Engineer: An arginine on a helix, with a glutamate one turn along, marks this site on a CBS domain protein from Rhodospirillales. The binder is a nanobody, and each chain is numbered sequentially.

Target: MRVAEIMTRDVHFLSPDASVQQAARLMAELDVGALPVGEAADLRGILTDRDVLIRVVAQGRDPATTPVAAVMSSDVLTCTGEEPVEAVLLRMESRQVRRVPVLEEGRVVGMLGARAILAVAGKAAADDGGPGGRGPLR

Starting nanobody: QVQLVESGGGLVQAGGSLRLSCAASRSILSDSVVGWYRQAPGKQRELVADILPSGKANYADSVKGRFTIARDNAKNTAYLQMNSLKPEDTAVYYCNAINIRSGRGGLWGQGTQVTVSS

The two are predicted to dock like this:
Amino acid sequence: MRVAEIMTRDVHFLSPDASVQQAARLMAELDVGALPVGEAADLRGILTDRDVLIRVVAQGRDPATTPVAAVMSSDVLTCTGEEPVEAVLLRMESRQVRRVPVLEEGRVVGMLGARAILAVAGKAAADDGGPGGRGPLR
Amino acid sequence: QVQLVESGGGLVQAGGSLRLSCAASRSILSDSVVGWYRQAPGKQRELVADILPSGKANYADSVKGRFTIARDNAKNTAYLQMNSLKPEDTAVYYCNAINIRSGRGGLWGQGTQVTVSS
Repeated sequence: MRVAEIMTRDVHFLSPDASVQQAARLMAELDVGALPVGEAADLRGILTDRDVLIRVVAQGRDPATTPVAAVMSSDVLTCTGEEPVEAVLLRMESRQVRRVPVLEEGRVVGMLGARAILAVAGKAAADDGGPGGRGPLR
Repeated sequence: QVQLVESGGGLVQAGGSLRLSCAASRSILSDSVVGWYRQAPGKQRELVADILPSGKANYADSVKGRFTIARDNAKNTAYLQMNSLKPEDTAVYYCNAINIRSGRGGLWGQGTQVTVSS
């Protein structure tokens, strides 16, 4: 399964100058734990709900006055639509990220996230659930 | 190009009211998170109100009960009704819009000055 087959194509961006408060409200409305920052043709970073917890709340900063750019991660793990989903999920696990922007020619065209995790988990369960012999139930 | 233009600022006495407008040059606000921010001299820019595409609004504690955000999608305009104004509300007010259906980041206006005299 390729990333392009399972990725979310409806990508929403945060402005780097928006407050963390507004970013958190958008995460809640969209029911997502991470949002890319910038524009499709100019990916500037990513902000996660964990970033908000650790870099804003834990530090006693005011979400209404803290801009997204001040607390976002600028080193963003990305992938392409042609990559196998399982290979990207291994990189996501290694980097401890749950959502990854999908790029095509420097442009964000999708997001890979929880849907991909469920798809791979469902495939692994099906592959492991073969008919195989069980002792007394033969 | 989409542009945002704020208007409605000015000088008002404490206890007075103003209504700020944020006009968009294209029909984009119905699918946008619209926010009003303010910045007083020497202070950080502060989100004071926003409204989601769903129509859900949120307010900073300092303005709750006094300010109301609204959107008129037919006029491509968002409003901030400011009542019971205090000298502490003196600032430049900016609107922004983050369109949730496009790949573009947020748009910002140039700001409008609000001055509340005691």

How do they meet?

Analyst: The structures are computed, and every effect on binding comes from a prediction model's assessment of the interface, with nothing measured. That arginine, target R25, forms a salt bridge with binder D50, while target E29 hydrogen-bonds to binder S54. The binder's framework lies against target S19, Q21, Q22, A64 and T65, and CDR3 reaches the loops around target H12 and A40.

Engineer: Each mutation goes into the best design so far, the template. What does S102T in CDR3 do?

Analyst: It brings a predicted gain and enters the template. Serine only grazes target V11 and F13, whereas T102 pairs its backbone with target A40. Binder I100 also trades a backbone hydrogen bond to target H12 for one with F13. The branched threonine may favor an extended loop suited to such pairing.

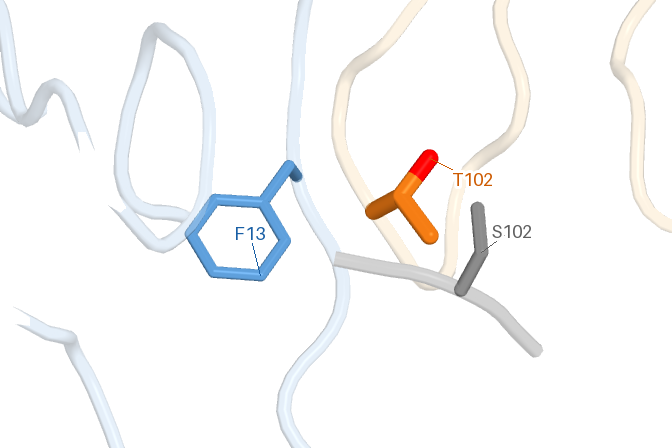
S102T beside target F13, with the old side chain gray, the new one orange and target residues blue. Only one of the repeated predictions is pictured each time, with dashes for its possible hydrogen bonds; the description keeps to bonds found in a majority of the models.

Engineer: What about L52I in CDR2?

Analyst: That is a large predicted loss. Leucine rests against target R25, L26 and E29, but with isoleucine the nanobody has no reliable placement. Branching nearer the backbone may fit this helix poorly.

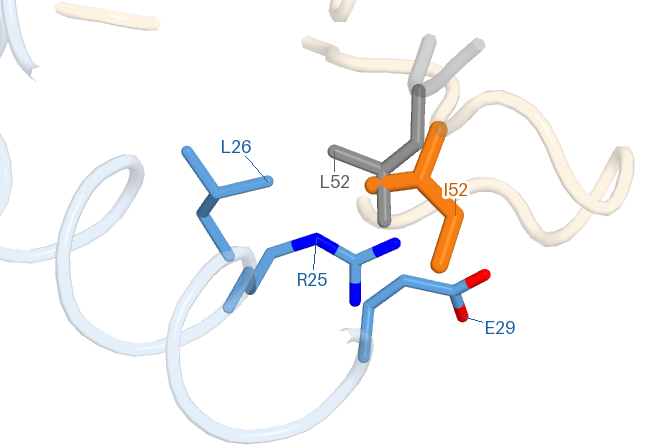
L52I with target R25, L26 and E29.

Engineer: And I98L in CDR3?

Analyst: It is predicted to be strongly deleterious. Isoleucine touches target S15, and the leucine design yields no convincing complex. That contact alone doesn't explain so large an effect.

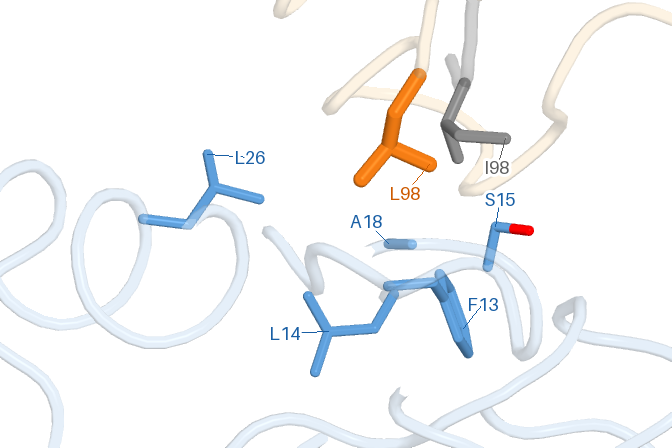
I98L near target F13, L14, S15, A18 and L26.

Engineer: How does I100T, further along CDR3, fare?

Analyst: It makes a much poorer predicted binder. Isoleucine packs against target H12 and L26 and pairs its backbone with F13. Threonine keeps L26, but exchanges the H12 packing and F13 pairing for a backbone hydrogen bond to H12. Framework contacts with target D17, Q22 and T65 also go. A hydroxyl probably suits this nonpolar patch badly.

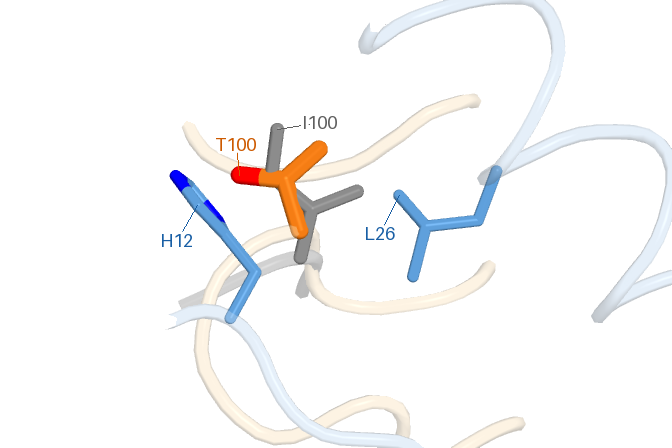
I100T with target H12 and L26, the old binder overlaid on the new pose.

Engineer: What happens with V33A in CDR1?

Analyst: It is predicted to be helpful, and is carried forward. Valine contacts target Q22 and L26, while alanine keeps only L26. Binder L47 also leaves target Q22. Lost contacts don't explain a gain, though a smaller residue may ease crowding against the helix.

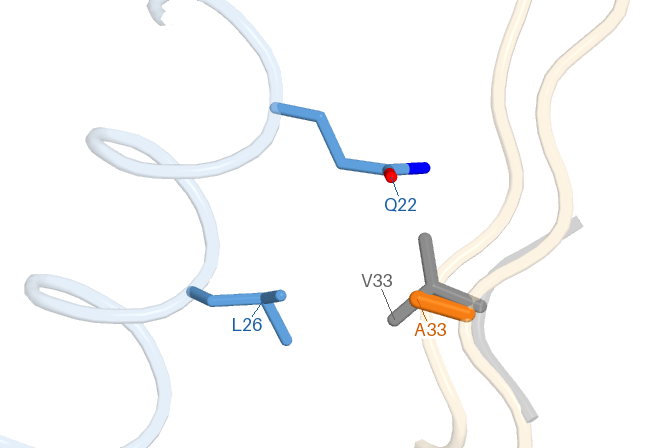
V33A beside target Q22 and L26.

Engineer: And A33I at the same position?

Analyst: The predicted loss is large, so alanine stays. Isoleucine reaches target Q22 as well as L26, and binder Y37 and L47 also engage Q22. However, Y37 loses its hydrogen bond and packing with target S19, and binder D50 loses its hydrogen bond to Q22. Bulk here seems to disturb how the neighbors sit.

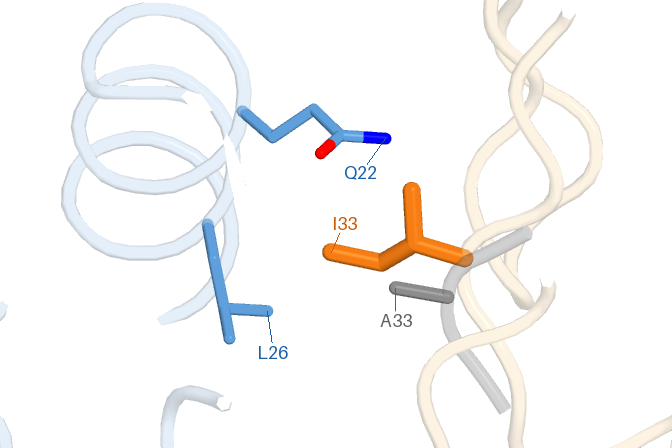
A33I beside target Q22 and L26.

Engineer: What about N58A in CDR2, together with I98F and I100V in CDR3?

Analyst: This design is a better predicted binder and becomes the template. F98 keeps isoleucine's contacts with target L14 and S15 and adds A18. A58 still touches target R25, and V100 preserves the contacts with H12, F13 and L26. Binder V34 gains a backbone hydrogen bond to target Q22 as D50 loses its bond there, and binder A33 and L52 leave target L26. The broad ring may cover the target loop better, but no mutation can take the credit alone.

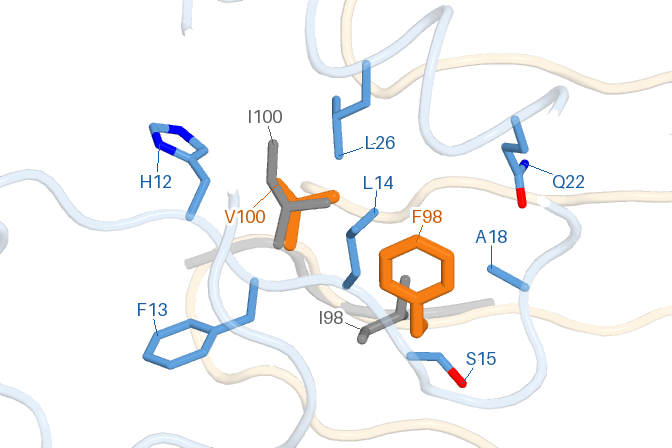
I98F and I100V among target H12, F13, L14, S15, A18 and L26.

Engineer: How does V100W compare?

Analyst: It is predicted to be harmful. Tryptophan keeps valine's contacts and reaches target L30, and binder K56 gains a salt bridge to target E29, but binder L47 comes off target S19. Accommodating the large ring may cost more than the added contacts return.

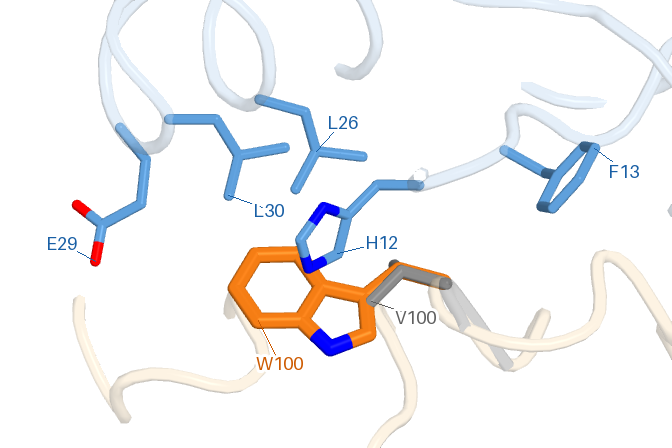
V100W with target H12, F13, L26, E29 and L30.

Engineer: And V100I?

Analyst: That is predicted to be neutral, and the template keeps valine. Both residues pack against target H12 and L26 and pair with the F13 backbone. This suggests that the earlier combined gain owes little to I100V.

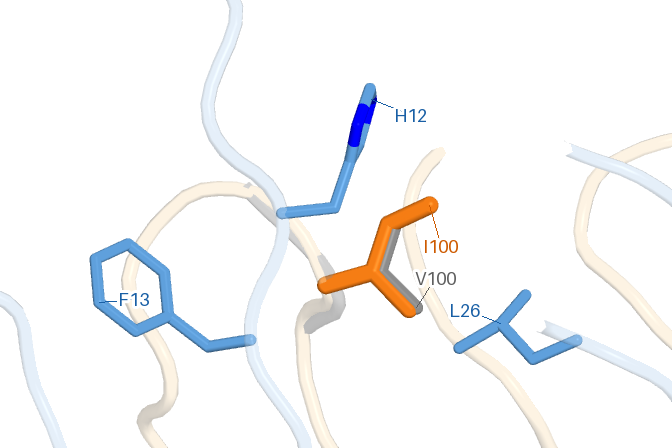
V100I with target H12, F13 and L26.

Engineer: What does I51E in CDR2 do?

Analyst: It is predicted to be harmless, though it isn't kept. Isoleucine only brushes target Q22, and glutamate makes no lasting target contact, which may be why the charge is tolerated.

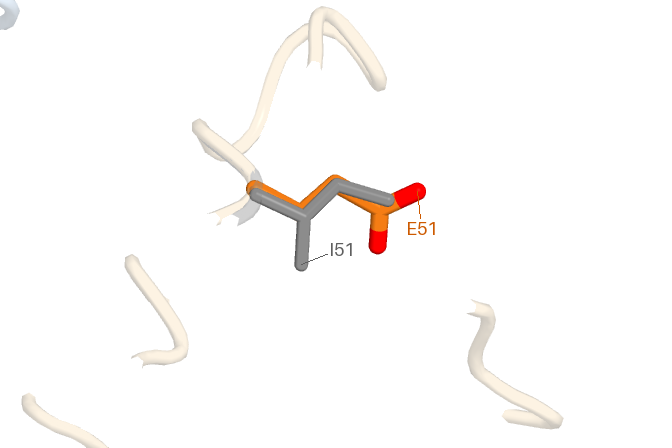
I51E, with no target residue close enough to be drawn.

Engineer: And its neighbor, with L52F?

Analyst: Predicted binding is about unchanged, so leucine remains. Phenylalanine adds target L26 to the R25 and E29 contacts, and the nanobody shifts. Binder N96 and F98 gain contacts with target Q22, while V34 loses its bond there and Y37 leaves target S19. These changes appear to cancel.

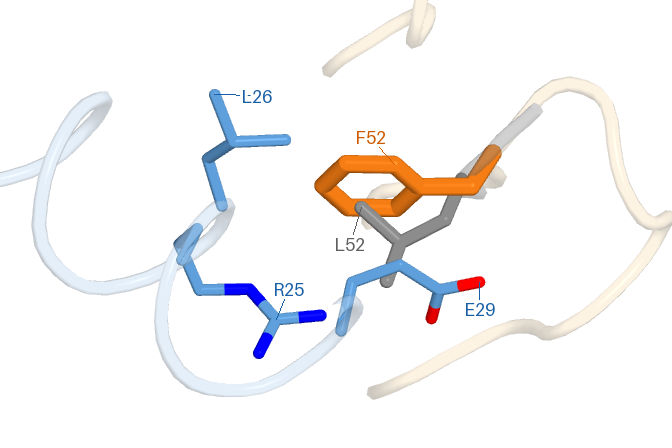
L52F with target R25, L26 and E29, the old binder overlaid on the new pose.

Engineer: Back in CDR3, what about F98M?

Analyst: It gives a predicted loss. Methionine holds target L14 and S15 but touches Q22 instead of A18, and the backbone bond from binder V34 to Q22 disappears. A flexible chain may fill this space less well than a flat ring.

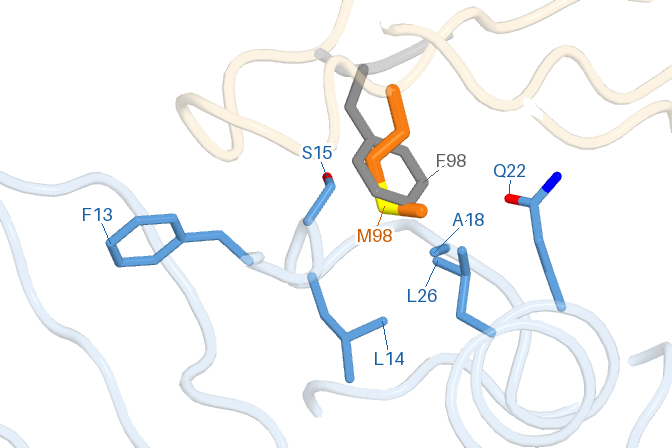
F98M near target L14, S15, A18 and Q22.

Engineer: How do P53R and S54R in CDR2 fare with R101E in CDR3?

Analyst: Together they are predicted to be very harmful. In the template, P53 skims target L26 and E29, S54 hydrogen-bonds to E29, and R101 forms a salt bridge with target D10. The new design has no dependable pose. E101 may repel D10, and losing proline may loosen CDR2, but the effects can't be separated.

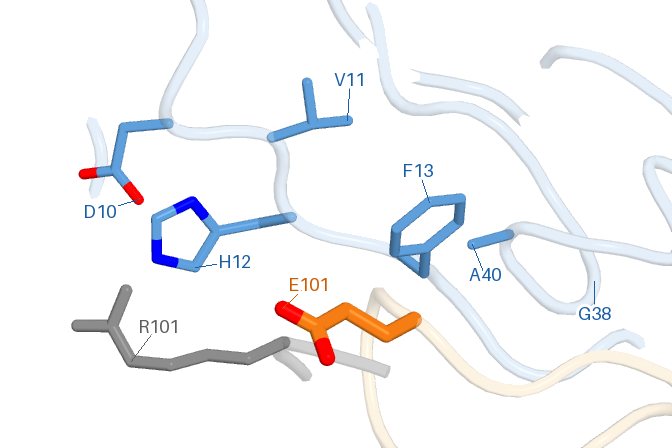
R101E near target D10, V11, H12 and F13, the variant overlaid on the earlier pose.

Engineer: What comes of F98Y?

Analyst: It is predicted to be neutral, leaving the template as it is. Tyrosine keeps target L14 and S15 but not A18, while binder D50 regains its hydrogen bond to target Q22. Either ring seems to suit this spot.

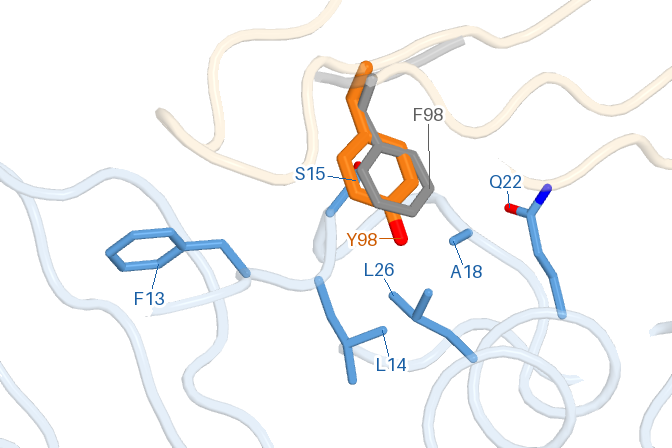
F98Y near target L14, S15, A18 and Q22.

Engineer: And A33N in CDR1?

Analyst: The result is a poorer predicted binder. Alanine now hardly meets target Q22, and asparagine only grazes Q22 and L26. Binder Y37 and L47 pick up Q22, but V34 loses its backbone bond to it. As with valine and isoleucine, there may be too little room.

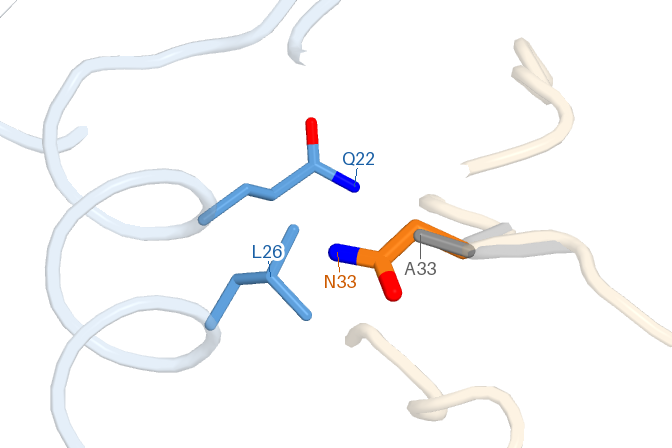
A33N beside target Q22 and L26.

Engineer: What about A58G in CDR2 with V100I and G103Q in CDR3?

Analyst: That combination brings a large predicted loss. In the template, A58 touches target R25, V100 sits against H12 and L26, and G103 lightly meets F13, G38 and E39. After mutation, no trustworthy arrangement emerges. Since V100I alone is neutral, suspicion falls on removing the methyl at 58, adding bulk at 103, or both.

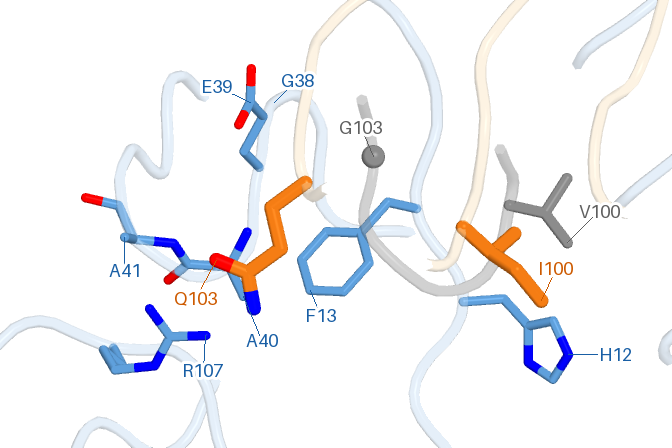
V100I and G103Q near target H12, F13, G38 and E39, the variant overlaid on the earlier pose.

Engineer: And F98R?

Analyst: It is predicted to be severely deleterious. Phenylalanine lies over target L14, S15 and A18, whereas the arginine design cannot be placed with confidence. Burying a charge against this uncharged patch is probably costly.

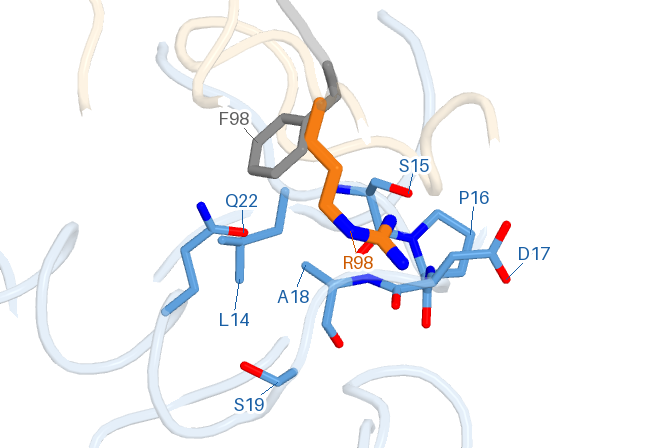
F98R near target L14, S15, D17 and A18, the variant overlaid on the earlier pose.

Engineer: Which design is best overall?

Analyst: The one carrying V33A, N58A, I98F, I100V and S102T. It is a far better predicted binder than the start, with a confidently modelled interface.

Its sequence: QVQLVESGGGLVQAGGSLRLSCAASRSILSDSAVGWYRQAPGKQRELVADILPSGKAAYADSVKGRFTIARDNAKNTAYLQMNSLKPEDTAVYYCNAFNVRTGRGGLWGQGTQVTVSS

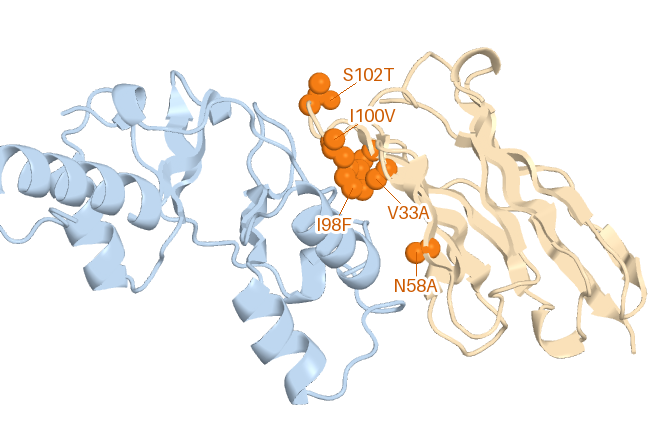
The whole complex, with the target pale blue, the binder pale orange and side chains that differ from the start as orange spheres.

Engineer: What does this target want from a binder?

Analyst: In CDR3, the predictions favor phenylalanine or tyrosine at 98 over target L14 and S15, valine or isoleucine at 100 against H12 and L26, and threonine at 102, with backbone pairing to target F13 and A40. Facing the helix, they favor alanine at 33 and leucine or phenylalanine at 52.

The best design also pairs binder D50 and A58 with target R25, S54 with E29, and R101 with D10, while framework Y37 and L47 hold target S19 and A64, though none of these is tested alone.

The predictions argue against larger residues at 33, isoleucine at 52, leucine, methionine or arginine at 98, and threonine or tryptophan at 100. Less directly, they caution against changing the partners of target D10 and E29, or replacing binder A58 and G103 together.